# Exploring a nanobody interface with a GIY-YIG domain protein

The target is a GIY-YIG domain-containing protein from a Puniceicoccaceae bacterium, and the sequence used here may be just one domain of it.

Target sequence: MSSYSQSGTWSVYIIRCADSTLYTGISTNVTRRFEEHTSSSPRSAKYLRGRTPLELIYAKEIGTQSEATIEERRIKALTKAQKLNLVAELS

The binder is a nanobody of 121 residues.

Starting sequence: EVQLVESGGGLVQAGGSLRLSCAASGRTFGLNSMGWFRQAPGKERTFVARIFKISLFTYYADSVKGRFTISRDNAKNTVYLQMNSLKPEDTAIYYCAAWDVYRNIFRPSYWGQGTQVTVSS

Backbone model:
Amino acid sequence: MSSYSQSGTWSVYIIRCADSTLYTGISTNVTRRFEEHTSSSPRSAKYLRGRTPLELIYAKEIGTQSEATIEERRIKALTKAQKLNLVAELS
Amino acid sequence: EVQLVESGGGLVQAGGSLRLSCAASGRTFGLNSMGWFRQAPGKERTFVARIFKISLFTYYADSVKGRFTISRDNAKNTVYLQMNSLKPEDTAIYYCAAWDVYRNIFRPSYWGQGTQVTVSS
């Protein structure tokens, strides 16, 4: 499995769960992180366990970990409708 | 690899309707969404609509909301764009696109050859 993400650049991402809830996270490699979440890996987020299938619906490169953490908190404070609307901004 | 084949384009009068189809074939496992872009003469390709494979969640450009409906048939790996209340400004080449989550979530990994839609006054 190859990665096309640059090391050291943090991205924010959103996963849609089977129960329609949304999970927000940050990572330097969203593809690898998503694979960890979809597998039986102990590295998968506790919240996502048992909520398969998962669907990666949003990702955006941000910059430093500090900047991505700030953006993650901002996104987590949004309503579900507002989070889903972020996909339109990316398109 | 993945092939996307569009169909259903043509000439239609303003106020009319048209339905586009896009069939995906090949290594389609990683395709988490499919959608449509369009390119009007002399302009850049712009987003029209996107539908996700599992949730069937949909997105639309503001210019087509309420007039266009995207849907998919997962058994056939085919997406559809129902275009109603067509306007001359909808005239464009419509391209099917597919996002492969294992290649690049940020932009489509695969494109069709396009199908012409012409809306006359």

Residues are numbered sequentially along each chain, without an antibody numbering scheme. The site on the target takes in the strand from Glu55 to Ala59, strand and loop residues around Arg16 and Pro53, and helical surfaces around Phe34 and Val87. The starting nanobody meets it mainly through two of its binding loops, CDR2 and CDR3. All structures and binding effects here are computed rather than measured, and could be mistaken.

## 1. Phe106Ala

Phe106Ala is predicted to make the nanobody bind the target better. In the starting design, this CDR3 phenylalanine lies against target Ala59, Lys60 and Glu61. Alanine only grazes target Tyr4, Ala59 and Leu90. Meanwhile, binder Ile105 gains packing and a backbone hydrogen bond with target Tyr4, and binder Lys53 loses its backbone hydrogen bond to target Glu55.

A side chain can touch the target without helping, and this ring may have kept its loop from settling comfortably. The mutant becomes the running best.

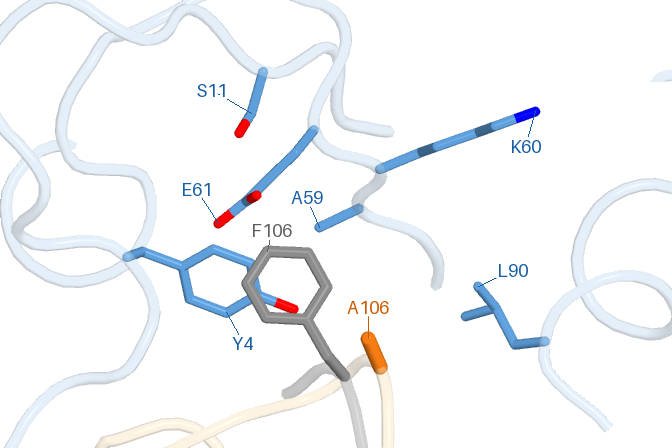
Phe106Ala, with the old side chain in gray, the new one in orange and target residues, including Tyr4, Ala59, Lys60 and Glu61, in blue. Dashes in these pictures mark polar contacts in a single prediction; the text counts only contacts that most of the models share.

## 2. Arg103Leu

The Arg103Leu mutant is expected to keep roughly the affinity of the running best. Arg103, in CDR3, shares a backbone-to-backbone hydrogen bond with target Ser3, whereas leucine makes no lasting contact. The links between binder Ile105 and target Tyr4 also disappear. These losses cost little, which suggests that the target's N-terminal segment is a minor part of the site. Arg103 stays.

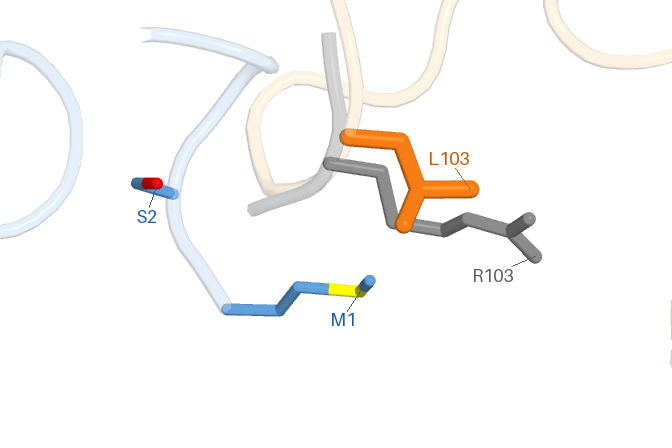
Arg103Leu beside target Met1 and Ser2.

## 3. Phe52Gln

Placed in the running best, Phe52Gln shifts predicted binding sharply for the worse. The CDR2 phenylalanine rests on target Glu55, Ile57 and Val87, bridging strand and helix. With glutamine, the nanobody cannot be placed reliably on the target, so there are no new contacts to read. A flexible, polar amide is probably a poor substitute for a ring covering nonpolar side chains. Phe52 is retained.

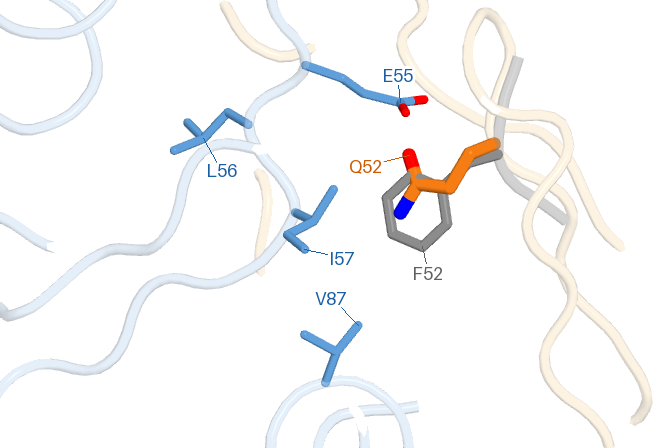
Phe52Gln with target Glu55, Leu56, Ile57 and Val87.

## 4. Arg50Phe

Arg50Phe makes the modelled binding much worse. Arg50, in CDR2, only brushes target Val87 and Leu90, yet the mutant has no dependable bound arrangement. Such light contacts do not explain so large a loss. Arginine might support the nanobody's own loops, or a rigid ring might not fit here. The replacement is dropped.

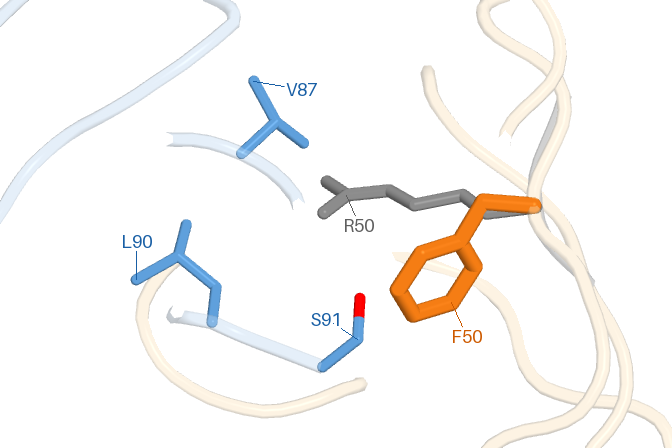
Arg50Phe laid onto the earlier design's pose, near target Val87, Leu90 and Ser91.

## 5. Val101Ile

The Val101Ile mutant is predicted to gain affinity. Valine at this CDR3 position sits against target Phe34 and Leu56. Isoleucine keeps those partners and adds a backbone hydrogen bond to target Thr31, while binder Ile105 lets go of target Tyr4.

Isoleucine is one carbon larger and branches at the same point as valine, so it plausibly fills this hydrophobic patch more snugly. Its side chain cannot form hydrogen bonds, so the new bond probably reflects a small adjustment of the loop. This mutant, which also carries Ala106, is the new running best.

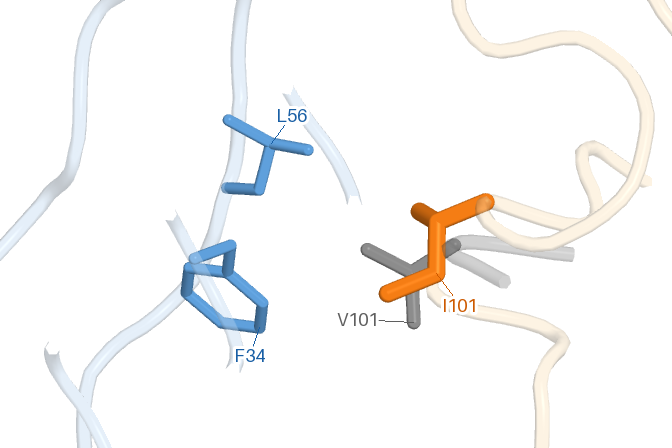
Val101Ile with target Phe34 and Leu56.

## 6. Ser55Val + Ile105Val

Together, Ser55Val + Ile105Val move computed binding in a strongly unfavorable direction. In the running best, CDR2 Ser55 hydrogen-bonds to target Glu55 through backbone and side chain, and CDR3 Ile105 lies along target Leu56, Tyr58 and Ala59. No trustworthy pose emerges for the mutant.

One replacement removes a hydroxyl from beside an acidic residue, and the other shortens a hydrophobic side chain. Either or both could be responsible, and neither is carried forward.

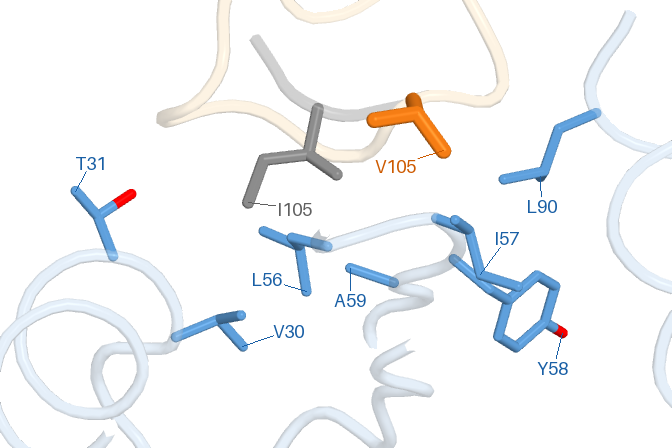
Ile105Val laid onto the earlier design's pose, with target residues including Leu56, Tyr58 and Ala59.

## 7. Phe52Tyr + Phe57Trp

Phe52Tyr + Phe57Trp is predicted to make the nanobody bind far worse. Both positions are in CDR2. Binder Tyr52 still meets target Glu55 and Ile57 but loses Val87. Binder Phe57 touches target Arg16 and Leu84, while tryptophan there touches Ile57, Leu84 and Val87.

The enlarged rings may compete for the same surface, or the tyrosine hydroxyl may sit badly among nonpolar neighbors. The pair does not separate these possibilities, and the running best is unchanged.

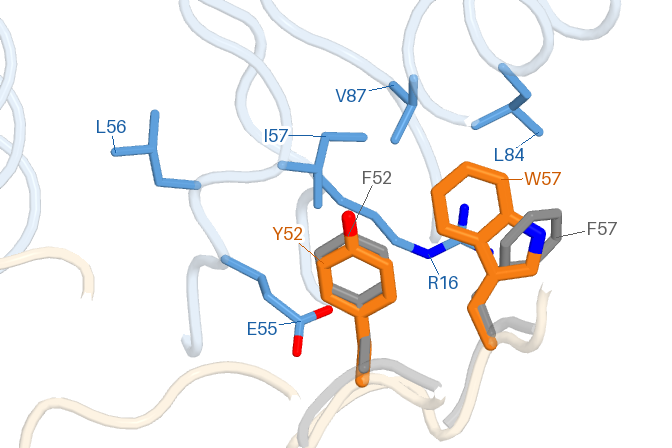
Phe52Tyr + Phe57Trp with target residues including Arg16, Glu55, Ile57, Leu84 and Val87.

## 8. Ser55Tyr + Phe57Leu

The Ser55Tyr + Phe57Leu mutant is expected to gain affinity. Binder Ser55 engages only target Glu55. Tyrosine keeps the backbone hydrogen bond to that residue, spreads over target Arg16, Cys17, Ala18, Pro53 and Glu55, and hydrogen-bonds to the backbone of Ala18 and Pro53. At binder position 57, leucine trades the phenylalanine's contacts with target Arg16 and Leu84 for target Ile57.

Tyrosine offers a broad ring with a polar tip, which seems well matched to a surface with accessible backbone groups. Leucine may contribute too, so the gain belongs to the pair. Both replacements join the running best.

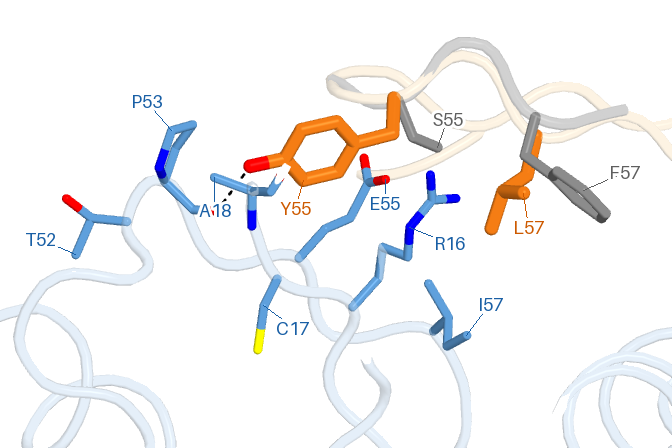
Ser55Tyr + Phe57Leu with target residues including Arg16, Ala18, Pro53, Glu55 and Ile57.

## 9. Tyr59Gln

In the running best, Tyr59Gln causes a large unfavorable shift in predicted binding. Tyr59, in CDR2, covers Leu84, Val87 and Ala88 on the target's C-terminal helix and hydrogen-bonds to the backbone of Leu84. Glutamine finds no stable partner, and the nanobody adopts a different pose. Glutamine can form hydrogen bonds but offers little nonpolar surface, so lost packing is a likely cause. Tyr59 stays.

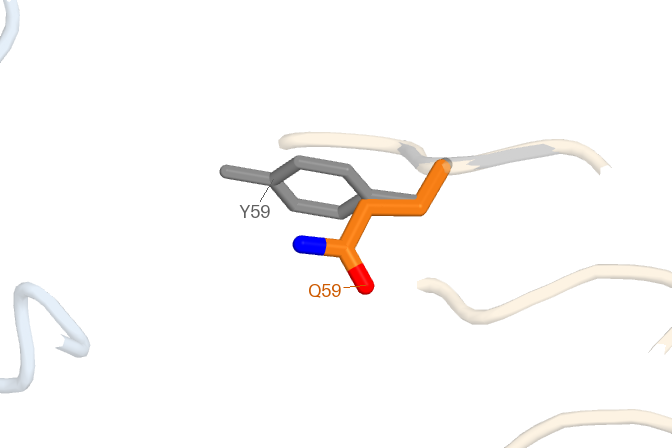
Tyr59Gln, with the old binder laid onto the new pose and no target residue close enough to draw.

## 10. Ile105Pro

Ile105Pro makes the nanobody bind much worse in the prediction. The CDR3 isoleucine rests on target Leu56 and Ala59, but the pose shifts and proline ends up against target Arg16, Ala18 and Ser20. The disturbance reaches CDR2. Binder Phe52 loses target Ile57, binder Lys53 loses its backbone bond to target Glu55, and binder Ile54 moves from target Pro53 to Ile57.

Proline restricts the backbone and has less reach than isoleucine, so it may both reshape the loop and remove a hydrophobic anchor. It is not kept.

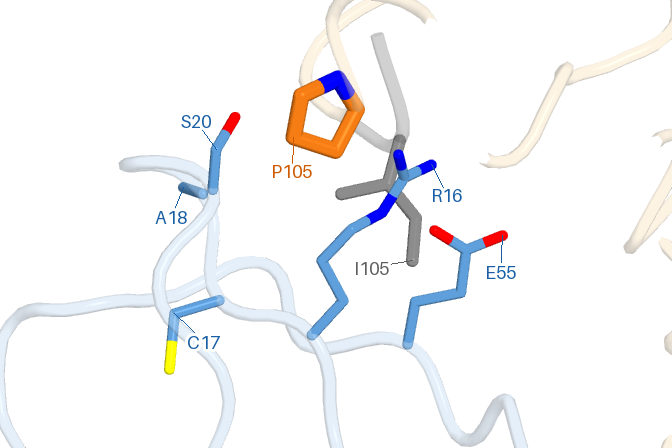
Ile105Pro, with the old binder laid onto the new pose, near target Arg16, Ala18 and Ser20.

## 11. Asn32Asp

The Asn32Asp mutant is predicted to lose affinity. Asn32, in CDR1, hydrogen-bonds to the backbone of target Leu56, while aspartate makes only glancing contact with target Glu55 and Leu56. The side chains are nearly the same shape, but charged aspartate cannot donate a hydrogen bond to a backbone carbonyl. It also brings a negative charge near target Glu55. Either effect could account for the loss, and Asn32 remains.

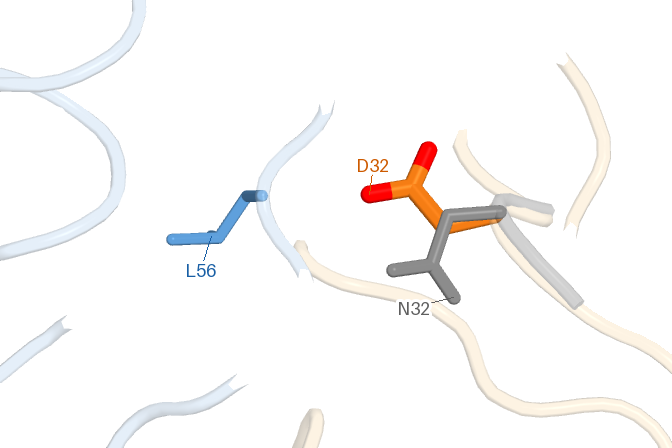
Asn32Asp beside target Leu56.

## 12. Tyr55Trp

Introduced into the running best, Tyr55Trp shifts computed binding unfavorably. Tryptophan at this CDR2 position covers the same target residues as tyrosine and preserves the backbone bond to target Glu55. What goes missing is the hydrogen bonding to the backbone of target Ala18 and Pro53. This suggests that the tyrosine hydroxyl supplies something that a larger ring cannot replace. Tyr55 is retained.

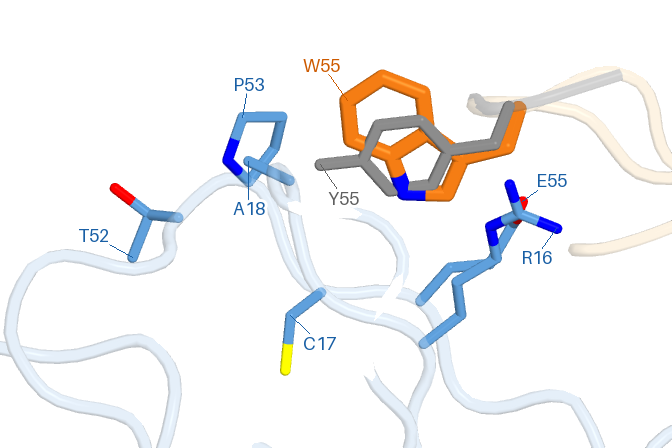
Tyr55Trp with target Arg16, Cys17, Ala18, Thr52, Pro53 and Glu55.

## 13. Tyr59Asn + Ile105Met

Tyr59Asn + Ile105Met is expected to make binding far weaker. The nanobody sits differently on the target. Binder Asn59 holds no steady contact where tyrosine lay on the helix, and binder Met105 meets target Arg16 and Glu55 in place of Leu56 and Ala59.

The resemblance to Tyr59Gln makes the polar amide a suspect, but methionine is not tested alone and may share the blame. Both replacements are dropped.

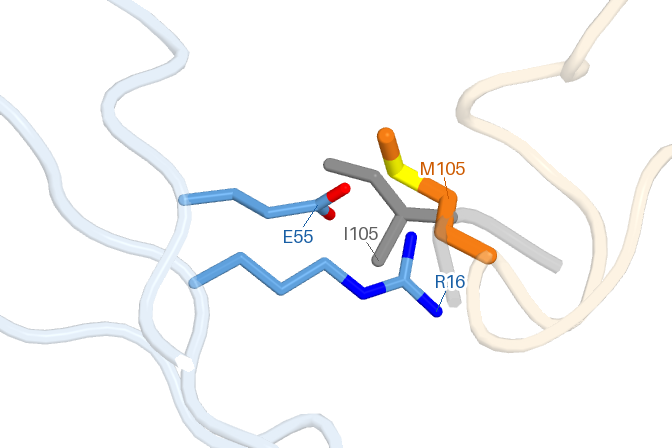
Ile105Met, with the old binder laid onto the new pose, near target Arg16 and Glu55.

## 14. Lys53Arg

The Lys53Arg mutant is predicted to have about the same affinity as the running best. Either residue at this CDR2 position makes a backbone hydrogen bond to target Glu55. An exchange that preserves both the positive charge and a main-chain contact presumably changes little for the target. Lys53 stays.

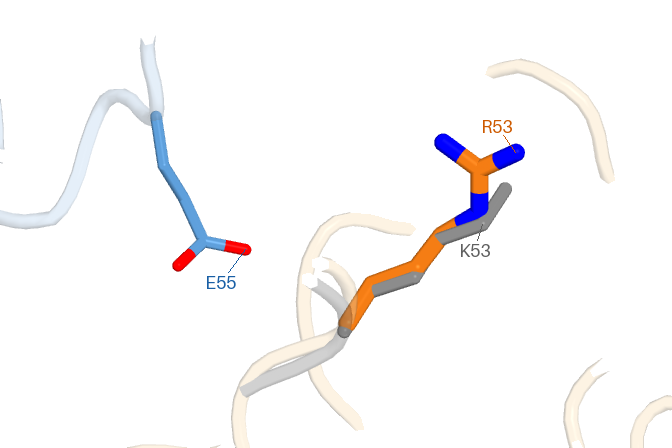
Lys53Arg beside target Glu55.

## 15. Tyr59Val

Placed in the running best, Tyr59Val leaves modelled binding about where it was. Valine gives up the tyrosine's packing and hydrogen bond with target Leu84 but still touches Val87 and Ala88. Binder Phe37 also gains a contact with target Ser91.

Compare this with glutamine and asparagine, which both lose the helix. Nonpolar contact appears to matter more at binder position 59 than the hydrogen bond does, although the new Phe37 contact may compensate in part. With no clear gain, Tyr59 is kept.

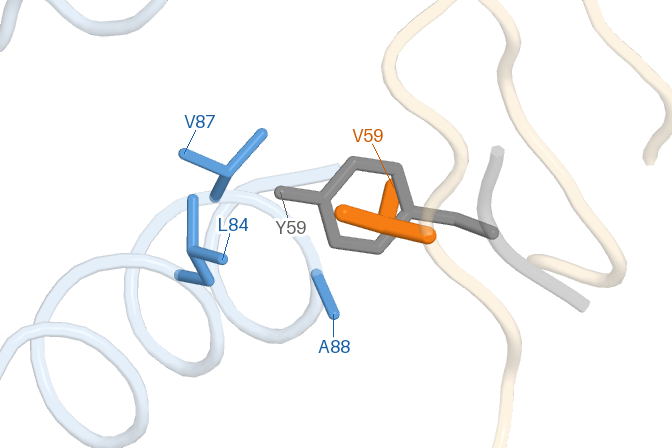
Tyr59Val with target Leu84, Val87 and Ala88.

## 16. Ala106Ser

Ala106Ser makes no clear difference to predicted binding. The CDR3 alanine only skims target Ala59 and Leu90, while serine hydrogen-bonds to the backbone of Ala59. A hydroxyl must give up water to form such a bond, so the net benefit may be small. Both small residues seem to suit this position, and Ala106 remains.

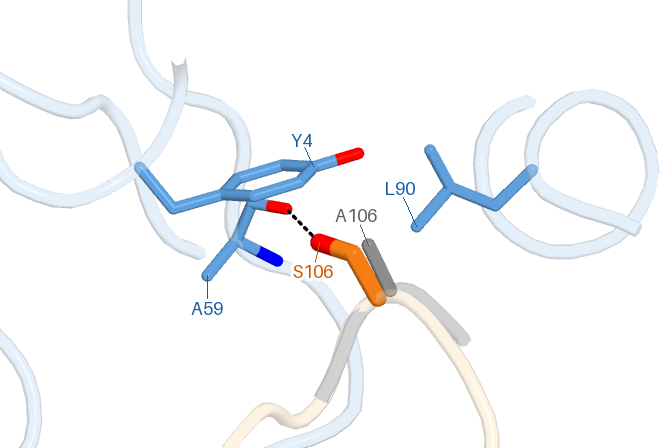
Ala106Ser with target Tyr4, Ala59 and Leu90.

## 17. Ile105Leu

The Ile105Leu mutant is expected to roughly match the running best in affinity. Leucine preserves this CDR3 position's contacts with target Leu56 and Ala59 and adds Tyr58. The two side chains have the same size and differ in branching, and this stretch of strand apparently accepts either. The running best keeps Ile105.

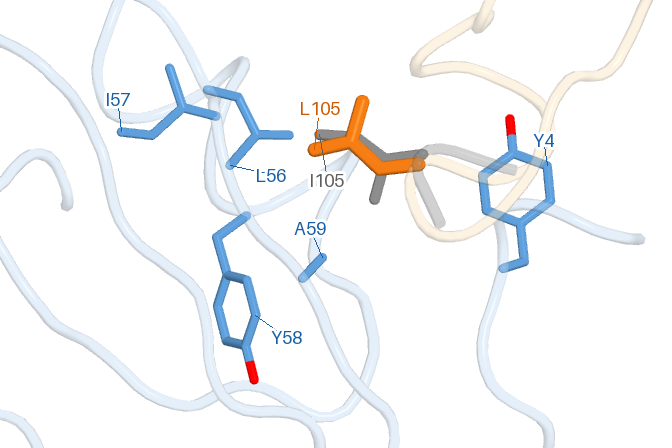
Ile105Leu with target Tyr4, Leu56, Ile57, Tyr58 and Ala59.

## The final design and what the target favors

The best design overall is mutant 8, which carries Ser55Tyr + Phe57Leu + Val101Ile + Phe106Ala. It is predicted to bind far better than the starting nanobody, and its interface is modelled with confidence.

Final sequence: EVQLVESGGGLVQAGGSLRLSCAASGRTFGLNSMGWFRQAPGKERTFVARIFKIYLLTYYADSVKGRFTISRDNAKNTVYLQMNSLKPEDTAIYYCAAWDIYRNIARPSYWGQGTQVTVSS

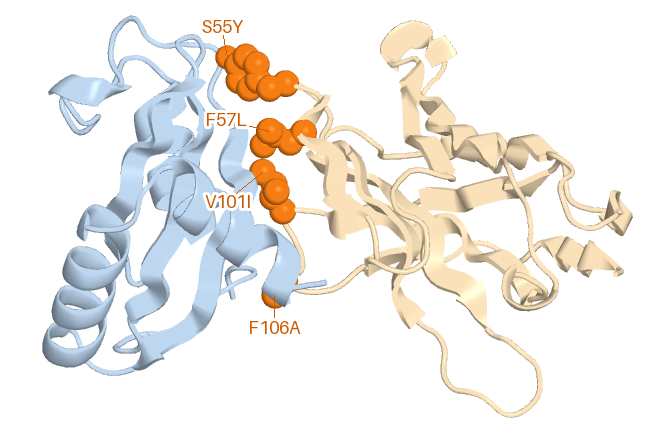
The whole final complex, with the target in pale blue, the binder in pale orange and the side chains that differ from the start as orange spheres.

The predictions favor a binder that hydrogen-bonds along the target's Glu55 and Leu56 and surrounds them with hydrophobic contacts. Binder residues 53 to 55 make backbone bonds to target Glu55, and binder Asn32 offers a neutral donor to the backbone of target Leu56.

In CDR2, the favored residues are phenylalanine at 52, between the target's strand and helix, and tyrosine at 55, reaching the backbone of target Ala18 and Pro53. Leucine at 57 is supported only in company with that tyrosine. Position 59 appears to need nonpolar surface against target Val87 and Ala88, which tyrosine or valine can supply. In CDR3, the predictions prefer isoleucine at 101, isoleucine or leucine at 105, and a small residue such as alanine or serine at 106. Binder position 53 tolerates arginine, and 103 tolerates leucine.

The same predictions advise against giving the binder glutamine at 52 or 59, aspartate at 32, tryptophan at 55, proline at 105, or phenylalanine at 50 or 106. They also disfavor Ser55Val + Ile105Val, Phe52Tyr + Phe57Trp and Tyr59Asn + Ile105Met, though only as pairs. Extra bulk seems to pay on this target only where its shape and hydrogen-bonding groups match the surface beneath it.